The target was an HTH arsR-type domain-containing protein from unclassified Acidobacteriota, possibly a single domain of it.

Target sequence: MGTASPADRRLARLRALADPTRLRILELLKKKGCCSCEEVGARAAGLCVCDLEKALELTQPTVTHHLKVLREAGLVECRRLGPWLYCRRNEAALAELGAEVASL

Starting binder sequence: SEEEEEIEAFAELLSEVEKGLKDREEIIIFIEILEKFLEAIERSGRSRRARERLIRIVRSTISSLRKKLKELE

Predicted starting complex, target first:
Amino acid sequence: MGTASPADRRLARLRALADPTRLRILELLKKKGCCSCEEVGARAAGLCVCDLEKALELTQPTVTHHLKVLREAGLVECRRLGPWLYCRRNEAALAELGAEVASL
Amino acid sequence: SEEEEEIEAFAELLSEVEKGLKDREEIIIFIEILEKFLEAIERSGRSRRARERLIRIVRSTISSLRKKLKELE
């Protein structure tokens, strides 16, 4: 397998958000706090994955897959708190993506 | 050239995303992202010609998305 082209590298992060489900995730992550996971007190840290499962009506493996793609692109940050995974948008990375587009 | 290929790949990617978006929330967030791209392009140190080409691609996509959004109301 050869090295990815410069265009592939330049657009990799844009391709990571270029999916209806991942765009929906990014929209949901604009909310602060967790409405349904009172036990973990994650209201200031972002949304937990169960909130995303409910809002998207998708299974946990499917949501986790999309989060992995976004996380690997640096567009979402996730941390584990006990058995729960909390995620939030990486606003600096989203701004940096604009700069990457401007440099094409 | 490499830059021409990158800009063409960018245009194709935006077109593919626009065609696939069918829900109000998806369209709204993508327009928001594209507007941030416009701000970044306008502030860039690129040549006027390169900036104008990128702006045209992004504005065309926003225009199409806003049309879709209006049809969903």

Nothing here was measured: every structure and every effect on binding is a computed prediction.

The first variant of the binder was Asp23Glu + Ile29Asp + Lys36Met. Ile29, in the second helix, had rested on the target's Leu23 and Glu27, while Asp23 grazed target Arg24 and Lys36 had no steady partner. Carrying these mutations, the binder was predicted to attach less firmly, so the starting design remained the incumbent. Met36 reached target Leu94, and Asp29 formed a salt bridge with target Lys30. However, Asp29 also lost the hydrophobic contact with target Leu23 and sat near the like-charged target Glu27, which may have outweighed the gains.

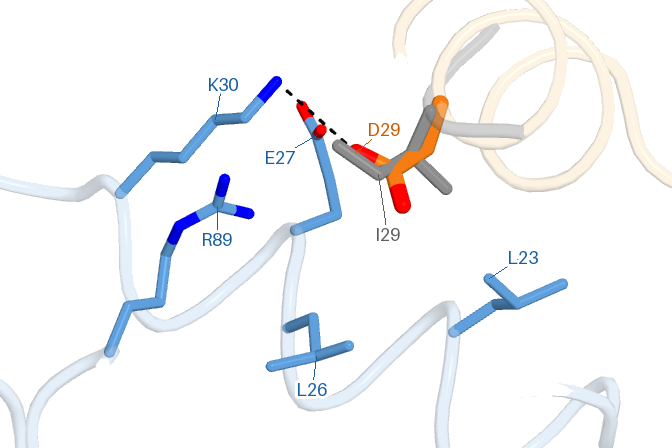
Ile29Asp, with the old side chain in gray, the new one in orange and target Leu23, Glu27, Lys30 and Arg89 in blue. These views use one predicted model apiece and draw its polar contacts as dashes; the text counts only contacts that most of the models share.

Gly20Gln + Glu25Lys replaced a glycine that skimmed target Pro20 and a glutamate lying against target Arg24. The pair improved predicted binding and became the incumbent. Gln20 settled on the proline and Lys25 lay against target Glu27. Added contact surface and a positive charge beside an acid were both plausible reasons.

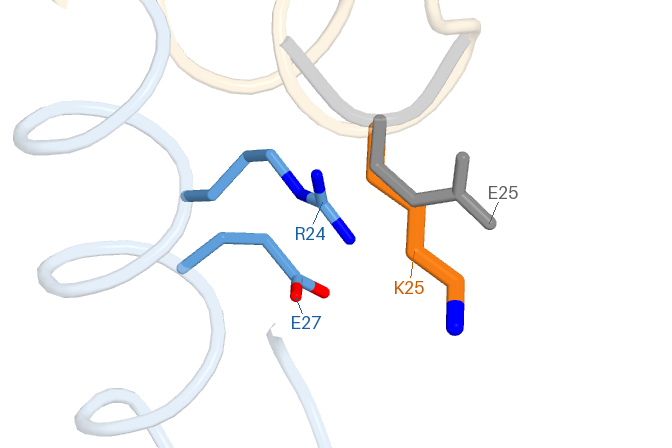
Glu25Lys with target Arg24 and Glu27.

Ala9Ile + Leu13Gln altered the first helix, where Ala9 brushed target Leu11 and Leu13 covered target Leu14, Arg15 and Ala18. In this binder, the mutations sharply reduced predicted binding. No reliable complex emerged. A polar amide probably suited that largely nonpolar patch poorly, though the bulkier Ile9 could also have interfered.

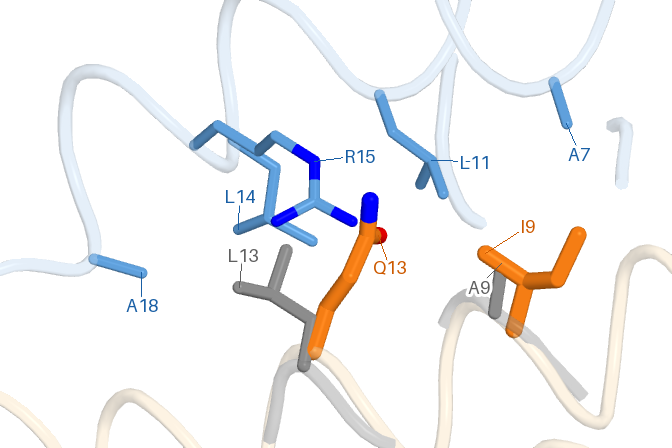
Leu13Gln and Ala9Ile overlaid on the incumbent's pose, with target Leu11, Leu14, Arg15 and Ala18.

In Glu26Asp + Arg46Tyr, the original glutamate touched target Pro20 and Arg24, and the loop arginine hydrogen-bonded to the backbone of the target's C-terminal Ala102, Ser103 and Leu104. When it came to this pair, predicted binding got much worse. The binder's placement was too uncertain to reveal contacts or single out either mutation.

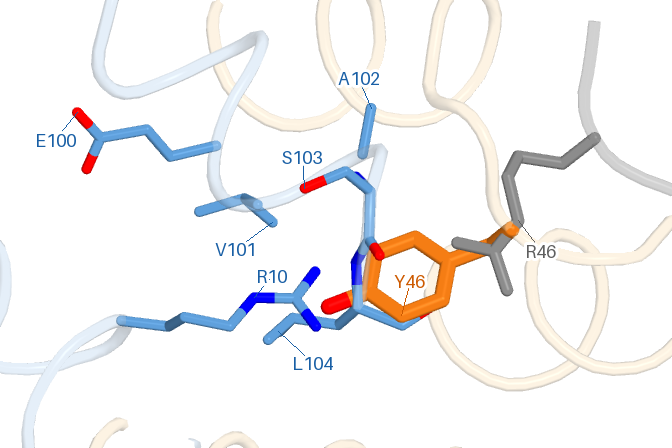
Arg46Tyr overlaid on the incumbent's pose, with target Ala102, Ser103 and Leu104.

Glu2Arg + Phe10Gly + Glu32Leu changed a contact with target Pro6, a ring nestled among target Leu11, Leu14, Val101 and Leu104, and a salt bridge to target Lys30, respectively. This binder was expected to attach far less firmly. It found no dependable pose. Phe10Gly was the likeliest cause, since glycine would empty a hydrophobic site and weaken the helix, but it was not tested alone.

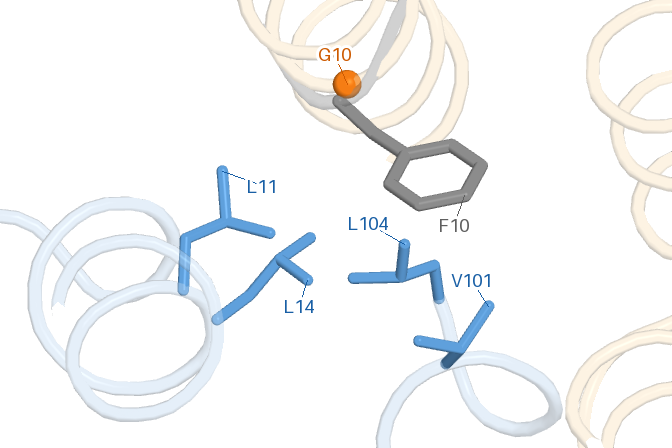
Phe10Gly overlaid on the incumbent's pose, with target Leu11, Leu14, Val101 and Leu104.

Glu2Gln + Leu54Arg involved the same Pro6 contact and a third-helix leucine that leaned on target Ala102 and Leu104. The pair severely impaired modelled binding. Gln2 only grazed the target, Arg54 traded nonpolar packing for a hydrogen bond to the target Leu104 backbone, and binder Phe10 lost target Leu11. Binder Glu32 also came near target Glu27, so poorer packing and repulsion may both have contributed.

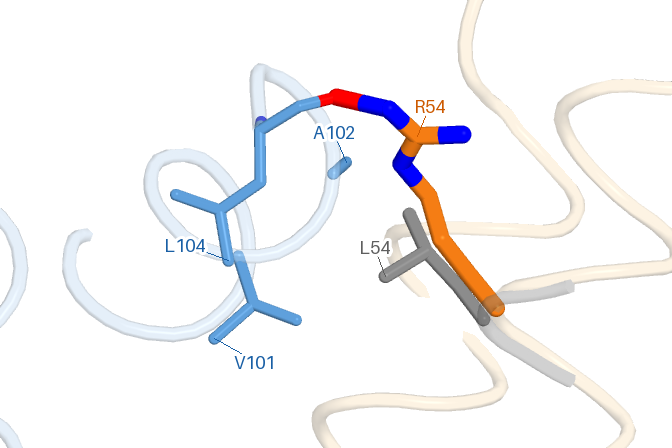
Leu54Arg with target Val101, Ala102 and Leu104.

Leu13Ile + Glu26Val exchanged the leucine on target Leu14, Arg15 and Ala18 and the glutamate on target Pro20 and Arg24. These mutations boosted predicted binding and were carried forward. Ile13 touched target Leu11, Leu14 and Arg15, Val26 touched target Leu23 and Arg24, and binder Val17 gained target Asp19. Each new side chain reached an additional target leucine, suggesting a better hydrophobic fit.

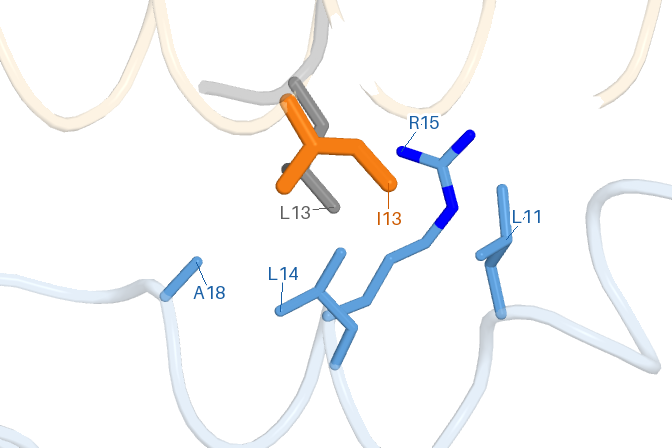
Leu13Ile with target Leu11, Leu14, Arg15 and Ala18.

Val17Ala + Arg46Gln shortened the valine on target Ala18 and Asp19 and the arginine bonded to the target's C-terminal backbone. Here, predicted binding got worse. Ala17 retained only Ala18, and Gln46 made no hydrogen bonds to the target. Binder Phe10 and Leu54 also lost target Leu104 and Ala102, respectively, pointing to a looser interface.

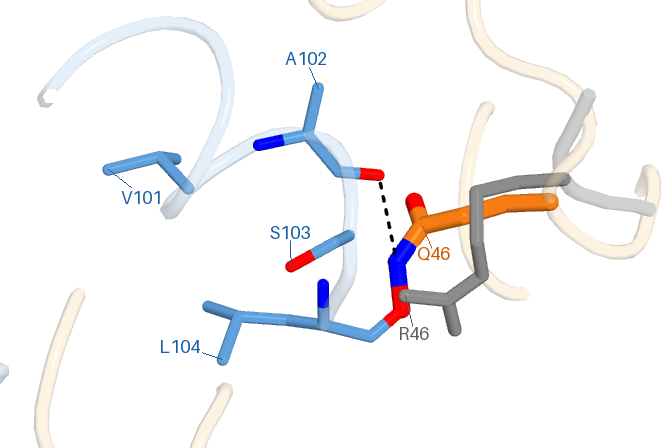
Arg46Gln with target Ala102, Ser103 and Leu104.

Ile13Tyr + Arg46Tyr put aromatic rings in place of the isoleucine on target Leu11, Leu14 and Arg15 and that same arginine. Carrying both, the binder was predicted to hold on much less firmly. No credible pose was found. Tyr13 may have been too large for its site, although Arg46Tyr had already appeared in another large drop.

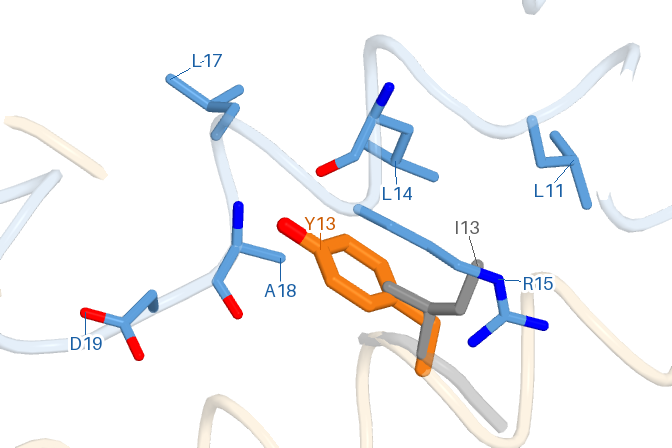
Ile13Tyr overlaid on the incumbent's pose, with target Leu11, Leu14, Arg15 and Ala18.

Glu6Tyr + Leu21Ile + Arg46Trp replaced a glutamate touching target Ala7 and salt-bridged to target Arg10, a loop leucine on target Pro20 and Leu23, and the backbone-binding arginine. The combination impaired computed binding. Tyr6 spread across target Ala7, Arg10, Leu11 and Val101, hydrogen-bonding to the Val101 backbone, and Trp46 kept a bond to target Ala102. Yet Ile21 hardly reached its partners, and binder Phe10, Ile41 and Leu54 lost contacts near the target's C-terminus. The new rings apparently did not compensate.

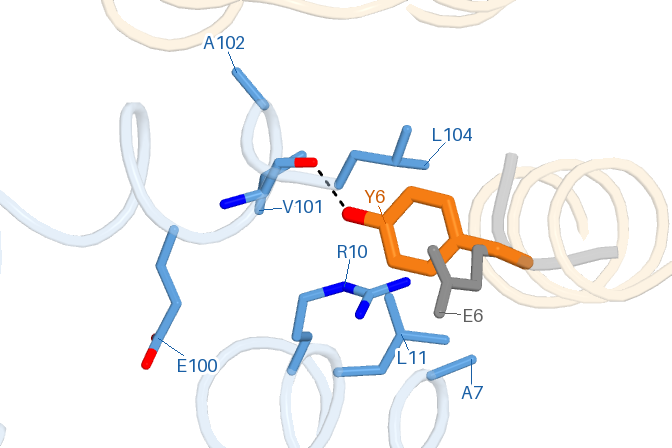
Glu6Tyr with target Ala7, Arg10, Leu11 and Val101.

Gln20Leu + Ile41Phe altered the glutamine on target Pro20 and the isoleucine on target Val101 and Ala102. In this binder, they greatly reduced predicted binding. Leu20 kept the proline contact and Phe41 added target Gly98, but binder Phe37 lost target Val101 and binder Phe10 lost target Leu104. The larger residue at 41 may have crowded the neighboring rings.

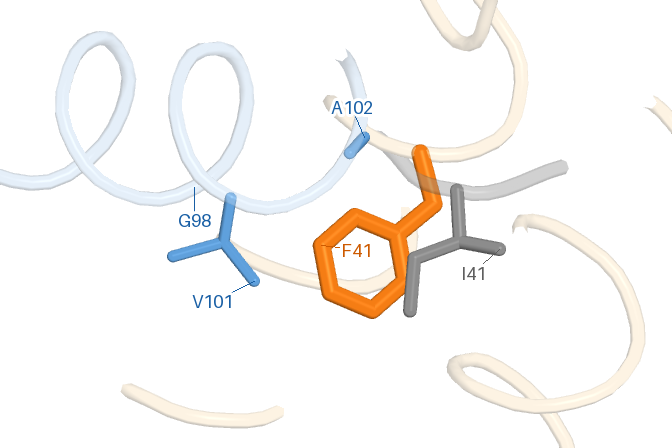
Ile41Phe with target Gly98, Val101 and Ala102.

Leu21Tyr + Leu54Met changed one leucine on target Pro20 and Leu23 and another on target Ala102 and Leu104. With these two, predicted binding got far worse. The pose was unreliable, so no contacts could explain the drop, though tyrosine may have fitted the loop site badly.

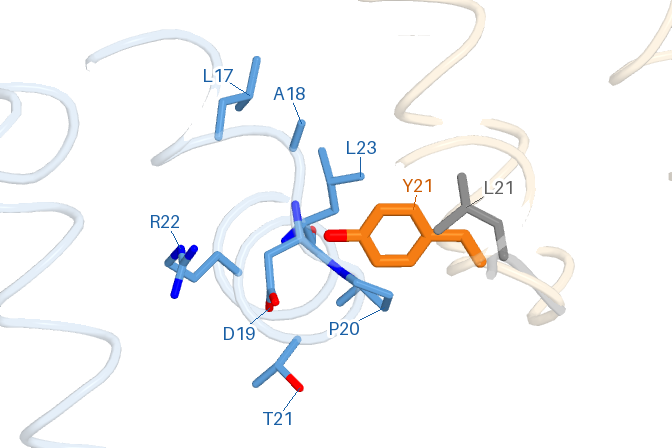
Leu21Tyr overlaid on the incumbent's pose, with target Ala18, Pro20 and Leu23.

Asp23Glu + Ile29Asp + Lys36Met was then applied to the current incumbent, in which Ile29 lay on target Glu27 and Lys30, and Asp23 and Lys36 had no steady partners. This time the binder was predicted to attach more firmly, and it became the incumbent. Glu23 formed a salt bridge with target Arg24, Asp29 formed them with target Lys30 and Arg89, and Met36 covered target Leu94 and Ala95. The mutations adopted since the first attempt had evidently changed the context. Val26 now covered target Leu23, and Lys25 may have softened repulsion from target Glu27.

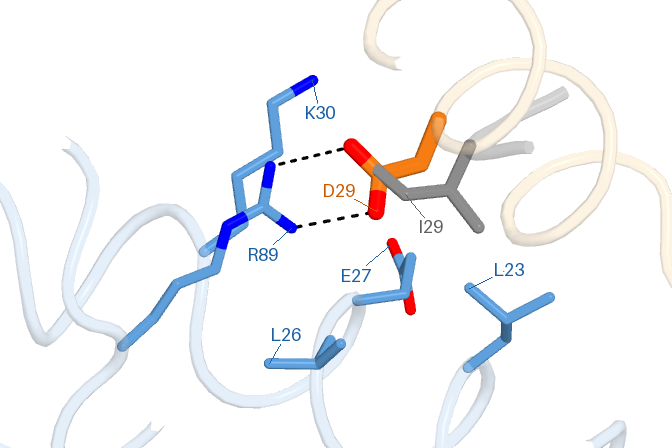
Ile29Asp with target Glu27, Lys30 and Arg89.

Leu14Lys + Leu21Arg + Phe30Ile replaced a binder leucine that grazed the target's own Leu14, the leucine on target Pro20 and Leu23, and a ring also on target Leu23. The trio badly impaired predicted binding. No convincing complex formed, perhaps because two charges and a smaller side chain had eroded the hydrophobic face or the binder's core.

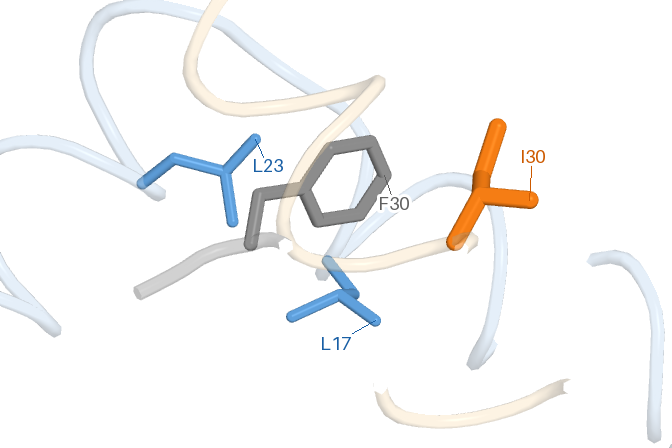
Phe30Ile overlaid on the incumbent's pose, with target Leu17 and Leu23.

Val26Ala + Arg46Lys trimmed the valine on target Leu23, Arg24 and Glu27 and swapped the arginine at the target's C-terminus. They steeply reduced modelled binding. No pose could be trusted. Lost packing at 26 was a reasonable suspect, but the two effects could not be separated.

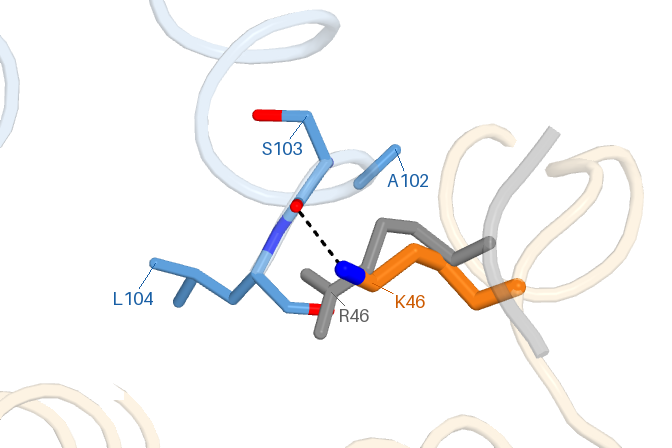
Arg46Lys with target Ala102, Ser103 and Leu104.

Arg46Ser + Leu54Lys changed both the backbone-binding arginine and the leucine on target Ala102 and Leu104. For this pair, predicted binding stayed about where it was, and the incumbent was kept. Ser46 bonded to the backbone of target Ala102. Lys54 bonded to the backbone of target Val101, Ala102 and Leu104 while still packing on Leu104, so it seemed to take over the arginine's role. Why it fared better than arginine or methionine at 54 was unclear, as the accompanying mutations differed.

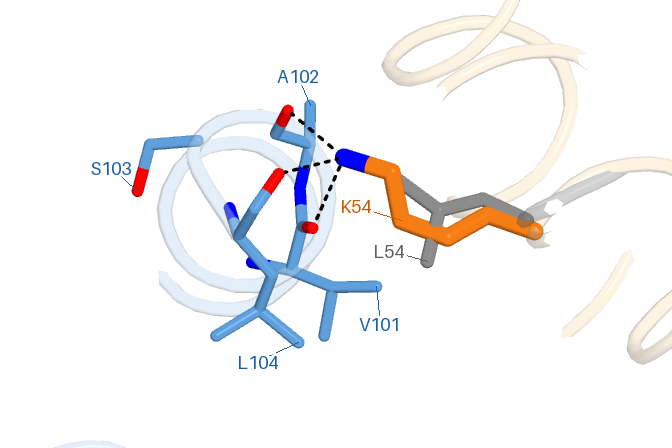
Leu54Lys with target Val101, Ala102, Ser103 and Leu104.

Ile13Leu + Arg46Asp reverted the isoleucine on target Leu11, Leu14 and Arg15 and reversed the charge of the arginine at the target's C-terminus. The binder was expected to attach with roughly equal firmness, and the variant was not adopted. Leu13 lost target Leu11, Asp46 had no steady partner, and binder Phe10, Phe37 and Ala40 each shed some packing. The contacts did not explain this tolerance, but Arg46 was evidently dispensable here.

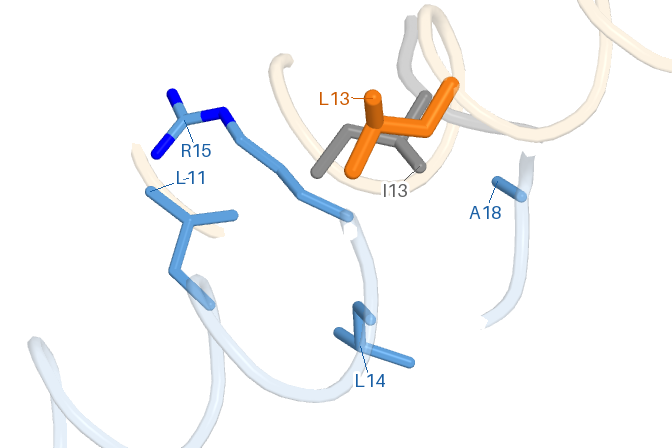
Ile13Leu with target Leu11, Leu14 and Arg15.

Glu6Tyr + Leu21Asp replaced the glutamate on target Ala7 and the leucine on target Pro20 and Leu23. The pair strongly impaired predicted binding. The binder had no well-defined position. Because Tyr6 had been accommodated in an earlier pose, a charge on the nonpolar site at 21 was the likelier cause.

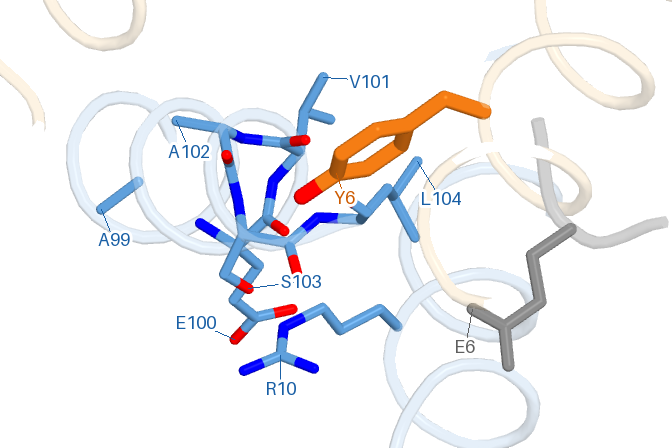
Glu6Tyr overlaid on the incumbent's pose, with target Arg10, Val101 and Leu104.

Glu2Arg + Glu23Asp + Ser44Asn changed a residue now without steady contacts, the salt bridge to target Arg24, and a serine skimming target Ala102. In this binder, they did not appreciably alter predicted binding, and the incumbent stood. Arg2 stayed free, Asn44 still only skimmed Ala102, and Asp23 lost the salt bridge, which therefore seemed to matter little.

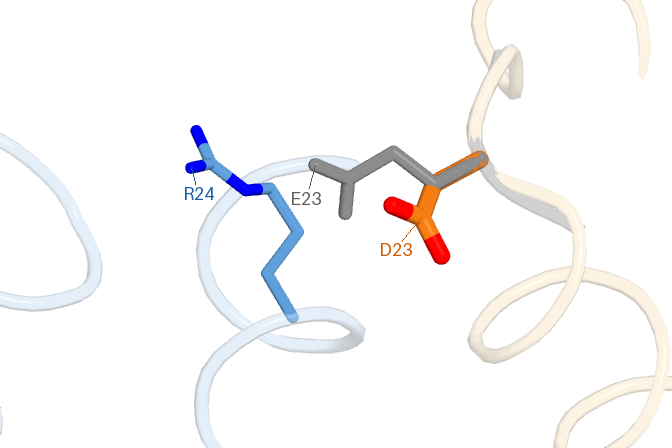
Glu23Asp with target Arg24.

The best design overall carried Leu13Ile + Gly20Gln + Asp23Glu + Glu25Lys + Glu26Val + Ile29Asp + Lys36Met. It was predicted to bind far better than the starting design, with a confidently modelled interface.

Final binder sequence: SEEEEEIEAFAEILSEVEKQLKERKVIIDFIEILEMFLEAIERSGRSRRARERLIRIVRSTISSLRKKLKELE

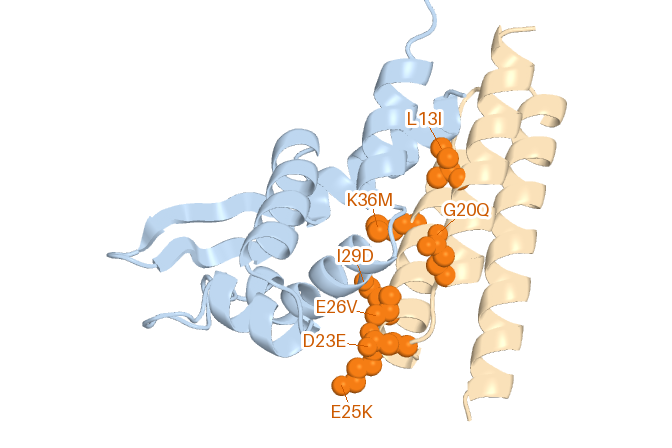
The whole final complex, with the target in pale blue, the binder in pale orange and the side chains that differ from the start as orange spheres.

The predictions favored a broad hydrophobic face on the binder's first two helices, although mutations always came in groups and individual roles remained inferences. Binder Phe10, Phe37 and Ile41 covered the target surface around Leu14, Leu17, Val101 and Leu104, with isoleucine or leucine at 13 alongside and Met36 reaching target Leu94. Binder Leu21, Val26 and Phe30 gathered around target Leu23, and every variant that replaced Leu21 fared worse.

At the rim, the predictions favored binder Gln20 on target Pro20, Lys25 beside target Glu27, and acids at 29 and 32 facing target Lys30, with Asp29 also reaching target Arg89. The Asp29 combination helped only after other mutations were in place. The target's C-terminal backbone accepted hydrogen bonds from binder Arg46 or Lys54, but these were not essential. The changes to avoid were those seen in the weaker variants: glycine at 10, glutamine or tyrosine at 13, charge or an aromatic ring at 21, alanine or aspartate at 26, and added aromatic bulk at 41 or 46.